The target is the Spore coat protein U domain-containing protein from Acinetobacter.

Target sequence: MKILIKTAVFTAVLLGSGLTQAATTTASIPMGVEVPKSCTFSNVSTGIVVPEDGTKATGAFTLMCNTGSFWVEYTANSSANGSTYLTSANGTKLKTNMNVAPITGYTVPFNGFYQHGFIGFYGIPVNAFFEVGLQSPITATTEAGVYTDTLNMNVTY

Starting minibinder: GVRITVDGEVYEKDLDVPADFDPYDLDDLEDLAEDLYAIVQDILPEGEPRGNPQVEIPPPDPDDPNILRLRMTLTNEAGDIKEFDLEVDL

Computed backbone of the complex, before any changes:
């Protein structure tokens, strides 16, 4: 439980005209505000066209949380057995190489699942990116179609 | 126990990990990070960055699932950084 309901209690002190008094009466008016847990994605790439020649395309997003810790999970809809693909409506697959960088300067191969934890990033934007390319270029014998995948970023906080 | 690597030097320190520690529970991880932060303070010389701990937790190595790996970054107000690689025996 990392976000607490903050209740402030103010004690009213009743003072006499400078003379001693044995009895006191107290009243208290608590005040507070709750700030709910929040994580926000921004600067999310709207779509990536993967080049036919096998060069890589990149996508990016920014994540900002107001919590003390969070997990980011990356999954790809078209992945199986440690490989990632672009898949057509007919089920034909083009194998890809993907990498994820959950933070600048830290890039790892992506095989369909990746998880990265963050602690101490209160209100600090995390700039992440990924890259994707075909393992083999498109050729004249590649079956016609629209080949797609989706990278999902899921945050637990 | 924990193994800490900083500036190419390796330190081994005592660390009591609770028997019910869950490496996927964010509260348990935050508690561990606070303990690790205290330990790294004991090994840093004066003048090094000591504050604003930021911790990253990559996936565990599947060949060594009982080792939790973390990277801790400390900074100071000038923006100087010090990075630690930590391996915690679970």
């Amino acid at each position: 439980m990392k976000i607490l309901i903050k209740t402030a209690v103010f004690t009213a002190v009743l003072l006499g005209s400078g003379l001693t008094q044995a009895a006191t009466t107290t009243a208290s008016i608590p005040m507070g505000v709750e700030v709910p847990k929040s994580c926000t994605f921004s600067n999310v790439s709207t779509g990536i066209v993967v080049p036919e020649d096998g060069t890589k395309a990149t996508g990016a997003f920014t994540l900002m949380c107001n919590t003390g810790s969070f997990w980011v999970e990356y999954t790809a809809n078209s992945s199986a057995n440690g490989s990632t693909y672009l898949t057509s409506a007919n089920g034909t697959k083009l194998k890809t190489n993907m990498n994820v960088a959950p933070i600048t300067g830290y890039t790892v191969p992506f095989n369909g699942f990746y998880q990265h934890g963050f602690i101490g990033f209160y209100g600090i934007p995390v700039n992440a990116f990924f890259e994707v390319g075909l393992q083999s270029p498109i050729t004249a014998t590649t079956e016609a179609g629209v080949y797609t995948d989706t990278l999902n970023m899921n945050v637990t906080y | 126990g924990v193994r800490i690597t900083v500036d190419g030097e390796v330190y081994e320190k005592d660390l009591d990990v609770p028997a019910d520690f869950d490496p996927y529970d964010l509260d348990d991880l935050e508690d561990l990070a606070e303990d690790l932060y205290a330990i790294v303070q004991d090994i840093l010389p004066e003048g090094e960055p000591r504050g604003n701990p930021q911790v990253e937790i990559p996936p565990p190595d599947p060949d060594d699932p009982n080792i939790l790996r973390l990277r801790m970054t400390l900074t100071n107000e000038a923006g100087d950084i010090k990075e630690f690689d930590l391996e915690v025996d679970l």

All structures and outcomes here are computed predictions, not measurements.

Round 1 applies Ile57Leu, Pro58Ser and Pro59Asp to the starting binder, our reference. Ile57, on strand 3, pairs its backbone with target Gly117 and touches Trp71 and Ile119; both prolines lie by target Tyr114 and Gln115. Gain, loss, or wash?

Result: A large predicted loss. Leu57 keeps the pairing but leaves target Ile119. Asp59 gains a backbone hydrogen bond to target Gln115, but removing two rigid prolines may loosen this segment.

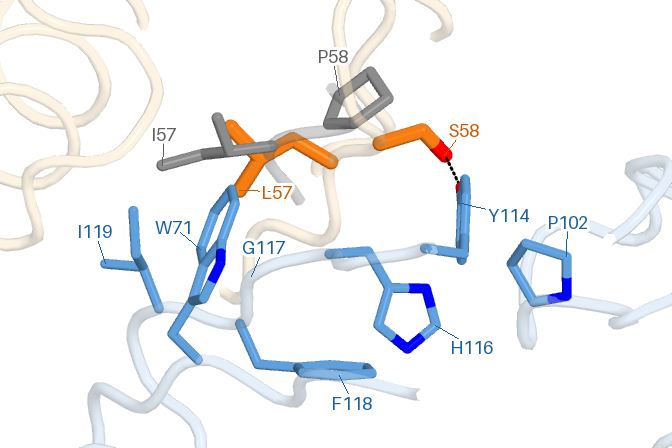
Ile57Leu and Pro58Ser near target Trp71, Tyr114 and Ile119, with old side chains gray, new ones orange and target residues blue. Dashes in these pictures mark polar contacts in a single prediction; some don't hold up in repeat predictions, and the text doesn't count them.

Round 2 tries Glu9Arg, Tyr24Asn and Pro58Arg. Glu9 has no lasting contact, loop residue Tyr24 grazes target Trp71 and Gln115, and Pro58 skims target Tyr106 and Tyr114 through His116. Would these mutations hurt binding?

Result: Yes, they are predicted to hurt. Asn24 grazes the same partners, while Arg58 only brushes target Tyr106. A long, charged side chain may suit this aromatic patch poorly.

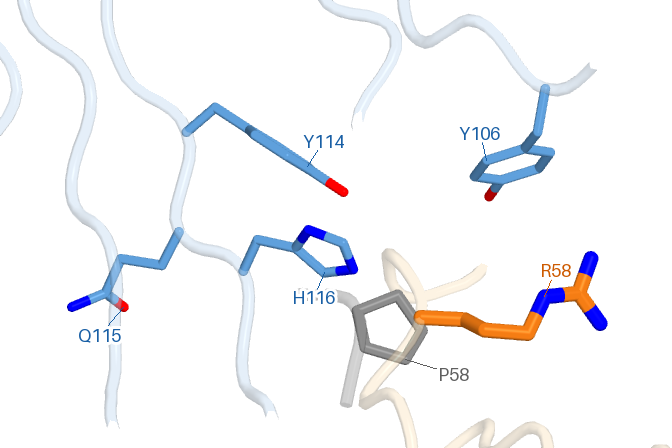
Pro58Arg beside target Tyr106, Tyr114 and His116.

Round 3 brings Leu29Thr and Ala33Trp in helix 1, plus Val55Trp in strand 3. Leu29 rests against target Trp71, while Ala33 and Val55 meet target Ile119. What happens to binding strength?

Result: Predicted strength drops sharply. No reliable bound arrangement emerges, so new contacts cannot be read. Two bulky tryptophans may overcrowd target Ile119.

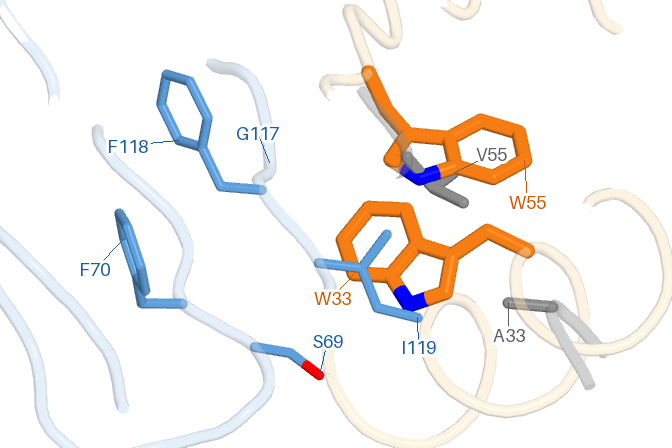
Val55Trp and Ala33Trp with target Phe70, Phe118 and Ile119.

Round 4 combines Gln54Ile, Ile57Leu and Pro58Leu along strand 3. Gln54 touches target Phe121, Ile57 spans target Trp71 and Ile119, and Pro58 makes only glancing contacts. Does this reduce binding?

Result: Yes, modelled binding falls greatly. Ile54 adds target Ile124 and Leu58 reaches target Ile103, but Leu57 again loses target Ile119. Shape probably matters more here than added hydrophobicity.

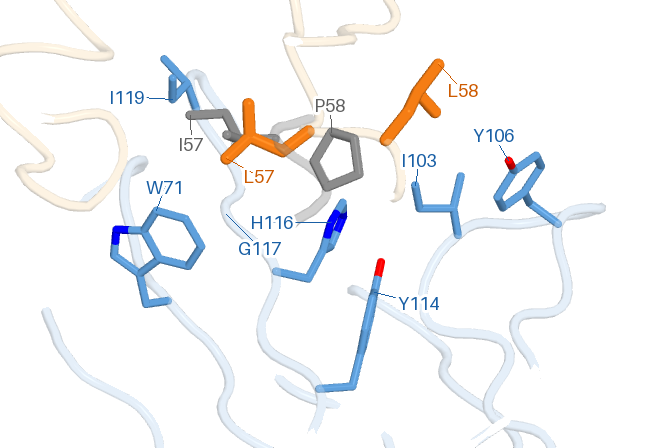
Ile57Leu and Pro58Leu among target Trp71, Ile103 and Ile119.

Round 5 alters helix 1 with Leu26Met, Glu30Asp and Ala33Val. Leu26 nestles against target Ser69, Phe70, Trp71 and Tyr157, Glu30 hydrogen-bonds to target Ser69, and Ala33 touches target Ile119. Quick check: gain, loss, or wash?

Result: A large computed loss. Val33 retains its partner, but Met26 gives up target Tyr157 and Asp30 loses the hydrogen bonds. Aspartate, one carbon shorter, probably reaches target Ser69 less easily.

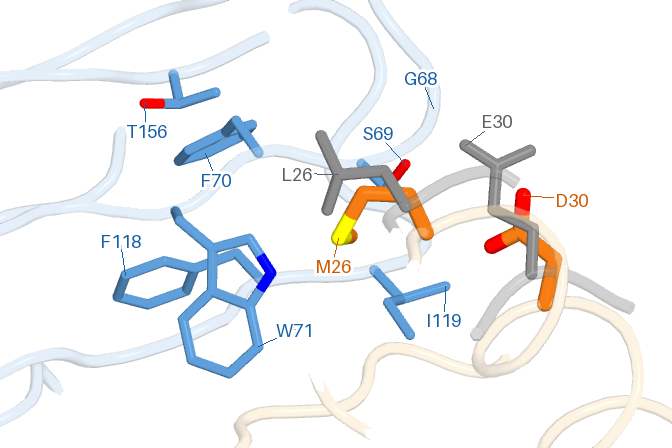
Leu26Met and Glu30Asp facing target Ser69, Phe70 and Trp71.

Round 6 tests Pro23Leu, Asp27Asn and Glu30Asp. Loop residue Pro23 brushes target Trp71, Asp27 has no steady partner, and Glu30 bonds to both side chain and backbone of target Ser69. Would the binder stick less well?

Result: Yes, it is expected to stick far less well. Leu23 engages target Trp71 while binder Leu26 loses it. Asp30 keeps only the side-chain bond to target Ser69, again suggesting that length matters.

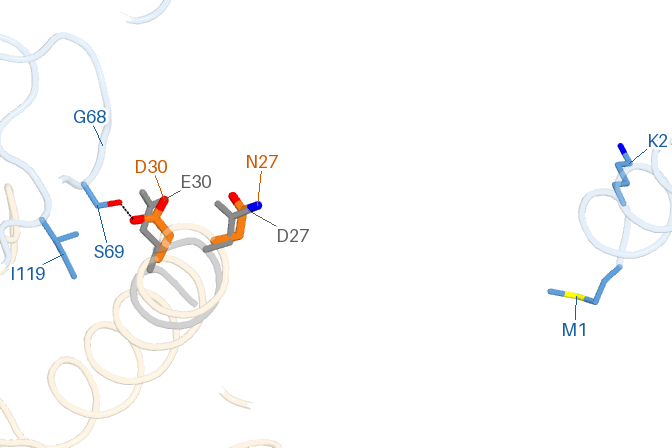
Glu30Asp and Asp27Asn with target Gly68, Ser69 and Ile119.

Round 7 introduces Pro23Lys, Leu26Gly and Glu56Gln. Pro23 skims target Trp71, Leu26 covers target Ser69 through Trp71, and Glu56 touches target Ile103 and hydrogen-bonds to His116. What is the impact on binding strength?

Result: Predicted strength decreases. Gln56 trades target His116 for Thr104, Phe118 and Phe121. Gly26, having no side chain, scarcely reaches the target, a likely cost.

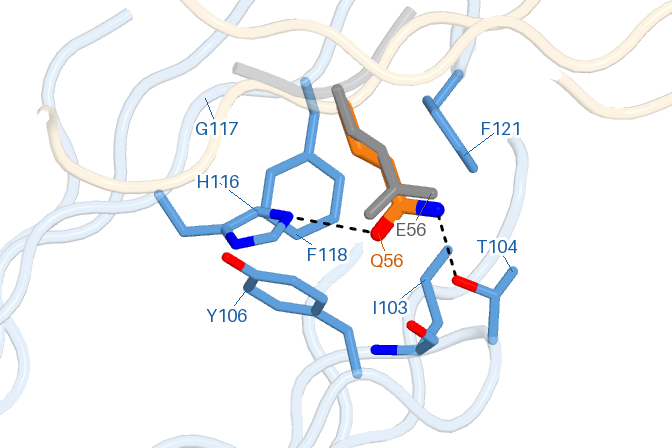
Glu56Gln among target Ile103, Thr104, His116 and Phe118.

Round 8 makes Leu26Val, Glu30Tyr and Pro58Asn. Leu26 and Glu30 both hold target Ser69, while Pro58 lies lightly by target Tyr114. Does this weaken binding?

Result: Yes, severely, in the prediction. Asn58 hydrogen-bonds to target Tyr114, but Val26 keeps only target Trp71 and Tyr30 turns to target Ile119. Releasing the helix from target Ser69 plausibly outweighs the additions.

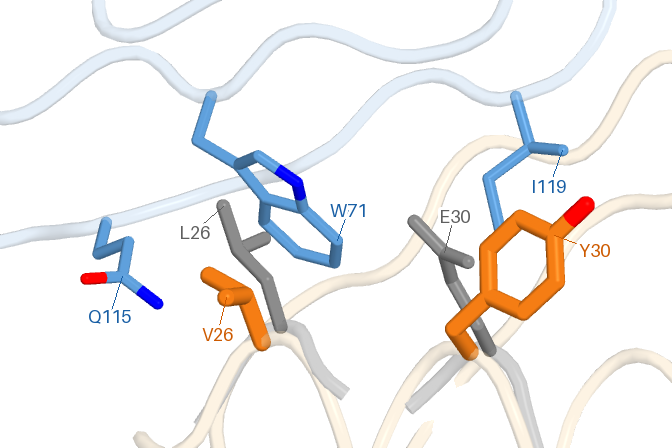
Leu26Val and Glu30Tyr near target Trp71 and Ile119, with the old binder overlaid on the new pose.

Round 9 tries Leu26Gln, Val55Ala and Pro58Asn. Leu26 sits against target Phe70 and Trp71, Val55 against target Ile119, and Pro58 near target Tyr114. Is this a gain, a loss, or a wash?

Result: A predicted loss. Asn58 again bonds to target Tyr114, but Gln26 retains only target Trp71, and Ala55 only its backbone bond to target Ile119. Reduced hydrophobic contact is a likely cause.

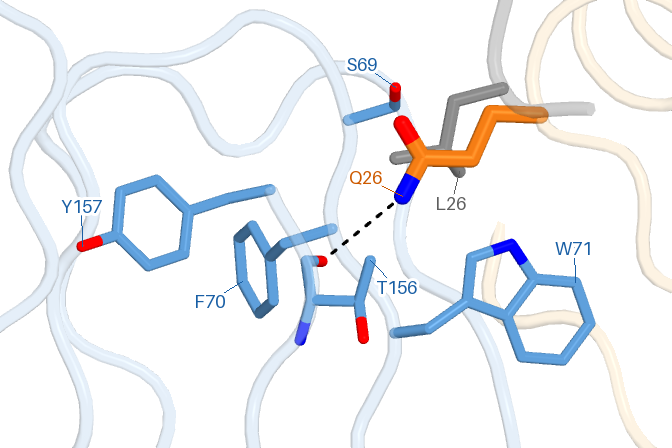
Leu26Gln beside target Phe70, Trp71 and Tyr157.

Round 10 applies Gln54His, Val55Ile and Pro59Tyr. Gln54 meets target Phe121, Val55 target Ile119, and Pro59 target Tyr114 and Gln115. Would binding suffer?

Result: Yes, it is predicted to suffer badly. His54 gains a hydrogen bond to the backbone of target Gly120, but Ile55 loses side-chain contact with target Ile119, and Tyr59 leaves target Gln115. The larger residues may seat the strand less snugly.

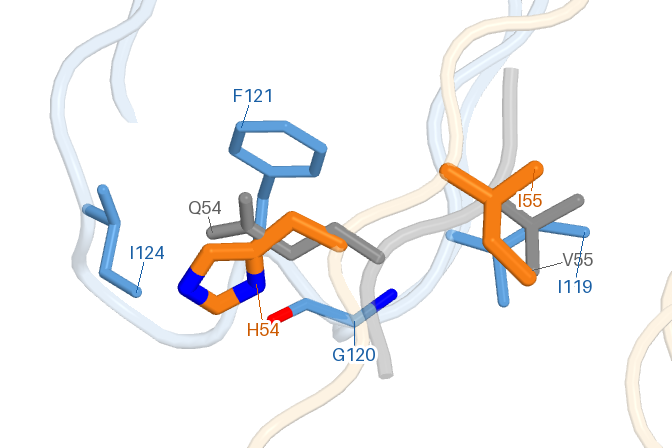
Gln54His and Val55Ile alongside target Ile119, Gly120 and Phe121.

Round 11 combines Glu56Pro, Pro59Leu and Arg71Leu. Glu56 bonds to target His116, Pro59 touches target Tyr114 and Gln115, and Arg71, on strand 4, leans on target Tyr106. How does binding strength respond?

Result: Computed strength decreases greatly, and the binder cannot be placed with confidence. Proline lacks a backbone amide hydrogen, and at position 56 it may distort the pairing strand.

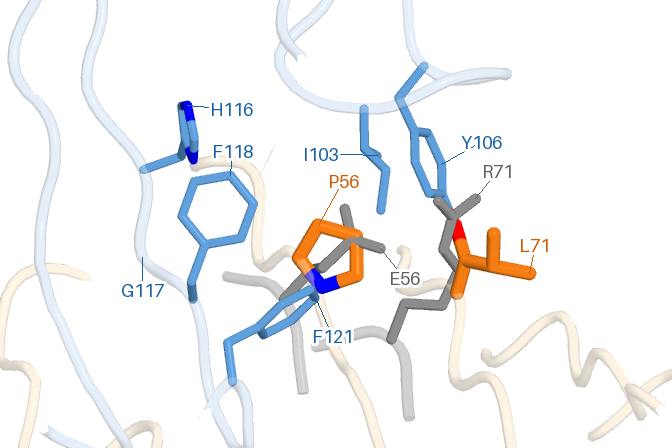
Glu56Pro and Arg71Leu with target Ile103, Tyr106 and His116.

Round 12 tests Tyr24Asn, Pro58Ala and Glu83Ile. Tyr24 grazes target Trp71 and Gln115, Pro58 skims target Tyr106 and Tyr114, and Glu83, on strand 5, has no lasting contact. Does this reduce binding?

Result: No, predicted binding increases, and all three mutations enter the reference. Ala58 tucks against target Pro102, Ile103 and Tyr106. Binder Glu56 switches its hydrogen bonding from target His116 to Thr104, and binder Pro59 reaches target Trp71. The small alanine may let the strand settle closer, though its contribution is not isolated.

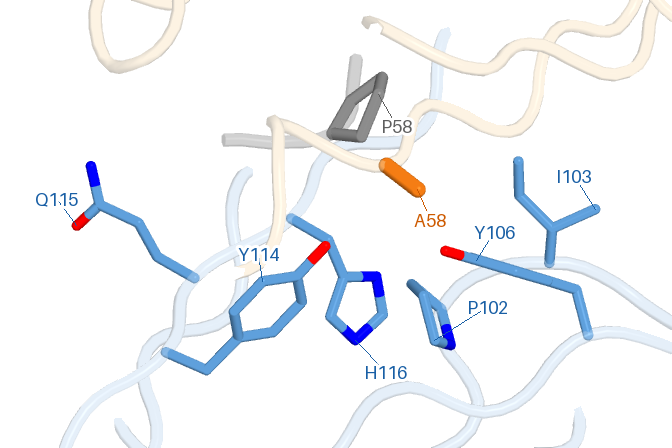
Pro58Ala among target Pro102, Ile103 and Tyr106.

Round 13 brings Glu30Met, Ile57Val and Ala58Ile. Glu30 bonds to target Ser69, Ile57 pairs with target Gly117, and Ala58 sits against target Pro102, Ile103 and Tyr106. Gain, loss, or wash?

Result: A large modelled loss. The binder shifts pose: Met30 touches target Ser69, Trp71 and Ile119 without hydrogen bonding, while Val57 and Ile58 lose steady contact. Branched isoleucine may not fit where alanine does.

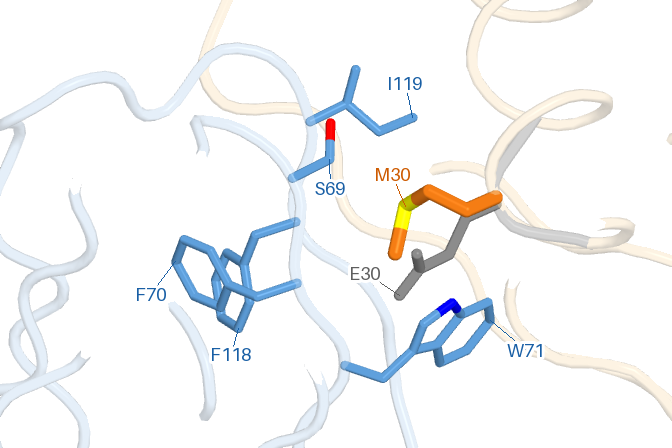
Glu30Met near target Ser69, Trp71 and Ile119, with the old binder overlaid on the new pose.

Round 14 makes Gln54Phe, Glu56Ile and Ala58Phe. Gln54 touches target Phe121, Glu56 bonds to target Thr104, and Ala58 adjoins target Pro102, Ile103 and Tyr106. Would this hurt how the binder sticks?

Result: Yes, it is predicted to hurt greatly. Phe54 finds no new partner, Ile56 loses target Thr104, and Phe58 keeps only target Tyr106. Binder Pro59 also sheds contacts, suggesting that added bulk lifts the strand's end.

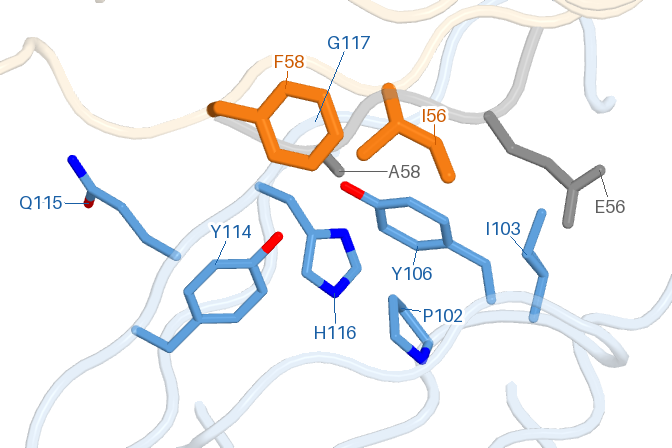
Glu56Ile and Ala58Phe near target Ile103, Tyr106 and His116.

Round 15 introduces Gln54Arg, Ala58Val and Arg71Trp. Gln54 meets target Phe121, Ala58 lies against target Pro102 and its neighbors, and Arg71 now bonds to the backbone of target Thr104. What is the effect on binding strength?

Result: Expected strength falls steeply. Arg54 adds target Ile124, but Val58 moves to target Tyr114, and Trp71 trades its hydrogen bond for contact with target Tyr106. Even valine may be too large at position 58.

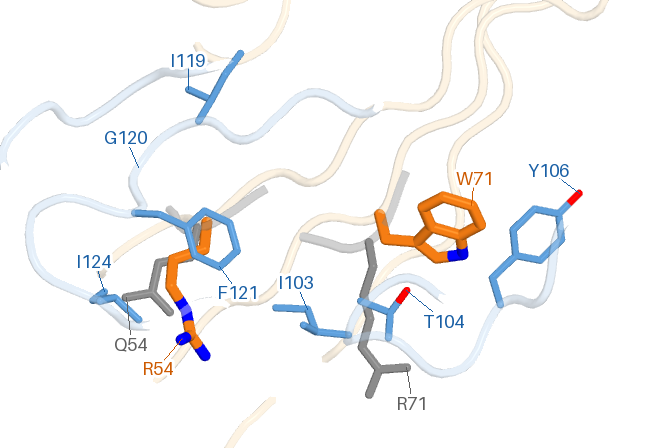
Gln54Arg and Arg71Trp with target Thr104, Tyr106 and Phe121.

Round 16 tries Ile57Val, Pro62Asn and Asp89Pro. Ile57 touches target Gly117 and Ile119, loop residue Pro62 brushes target Asn111, and Asp89, on strand 5, has no steady partner. Does binding weaken?

Result: No, it is predicted to strengthen, and all three mutations join the reference. Val57 still pairs with target Gly117 but leaves Ile119, and binder Asp63 gains target Pro109. These contacts do not clearly explain the gain, although Ile57Val alone now seems unlikely to account for round 13.

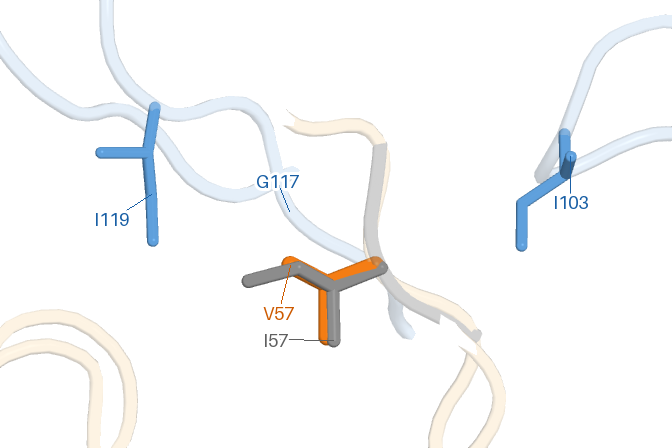
Ile57Val beside target Ile103, Gly117 and Ile119.

Round 17 applies Leu29Tyr, Ala58Ser and Arg69Lys. Leu29 touches target Trp71, Ala58 meets target Pro102, Ile103 and Tyr106, and Arg69, on strand 4, hydrogen-bonds to that tyrosine. Quick check: gain, loss, or wash?

Result: A large predicted loss. Tyr29 stays on target Trp71, Lys69 disengages, and Ser58 swaps alanine's contacts for a hydrogen bond to target Tyr114. Position 58 may need to be nonpolar as well as small, and lysine may lack arginine's reach.

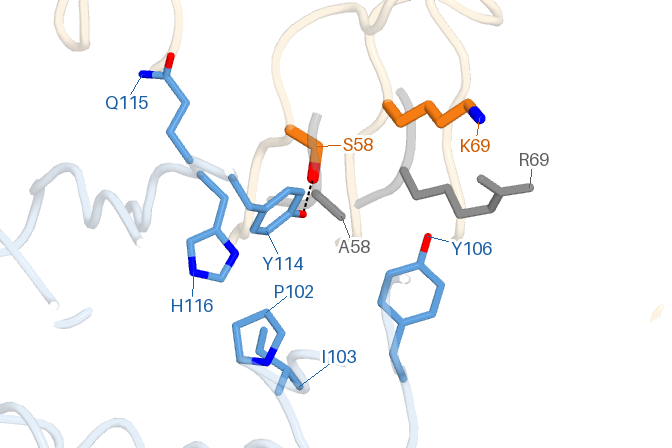
Ala58Ser and Arg69Lys near target Pro102, Tyr106 and Tyr114.

Round 18 combines Ala58Arg, Asp61Leu and Asp63His. Ala58 rests on target Pro102, Ile103 and Tyr106, while loop residues Asp61 and Asp63 touch target Val108 and Pro109, respectively. Would these mutations harm binding?

Result: Yes, predicted binding is much weaker. Both loop contacts vanish, and binder Glu56 loses its bonds to target Thr104. Arg58 bonds to target Tyr106 but leaves Pro102 and Ile103, probably because it is too long.

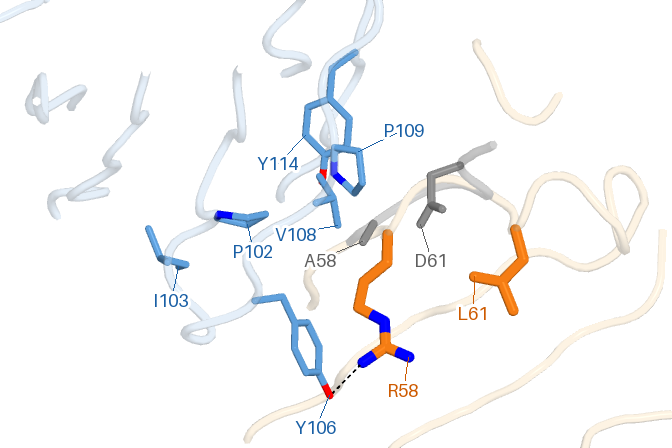
Ala58Arg and Asp61Leu with target Tyr106, Val108 and Pro109.

The best design comes from round 16 and carries Tyr24Asn, Ile57Val, Pro58Ala, Pro62Asn, Glu83Ile and Asp89Pro. It is predicted to bind far better than the start, with a confidently modelled interface.

Final sequence: GVRITVDGEVYEKDLDVPADFDPNDLDDLEDLAEDLYAIVQDILPEGEPRGNPQVEVAPPDNDDPNILRLRMTLTNEAGDIKIFDLEVPL

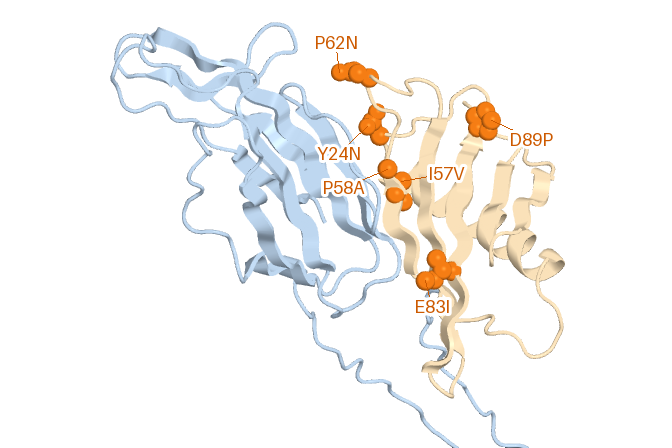
The whole final complex, with the target pale blue, the binder pale orange and side chains that differ from the start as orange spheres.

Because the mutations come in groups, preferences at single positions are inferences. The predictions favor a binder strand whose Val55 and Val57 pair, backbone to backbone, with target Ile119 and Gly117. Along it, they favor glutamate at 56 to hydrogen-bond with target Thr104, small nonpolar alanine at 58 against target Pro102, Ile103 and Tyr106, and proline just beyond at 59.

On the binder's helix, they favor leucines at 26 and 29 around target Trp71, and a glutamate at 30 long enough to reach target Ser69. At the edges, binder Asn24 bonds to target Gln115, binder Arg69 and Arg71 cover target Tyr106 and Thr104, and binder Asp61 and Asp63 meet target Val108 and Pro109.

They argue against bulky or polar residues at binder position 58, proline at 56, tryptophans at 33 and 55, leucine at 57, and smaller or polar residues at 26. An extra hydrogen bond or a larger hydrophobic side chain is not, by itself, a sign of better predicted binding.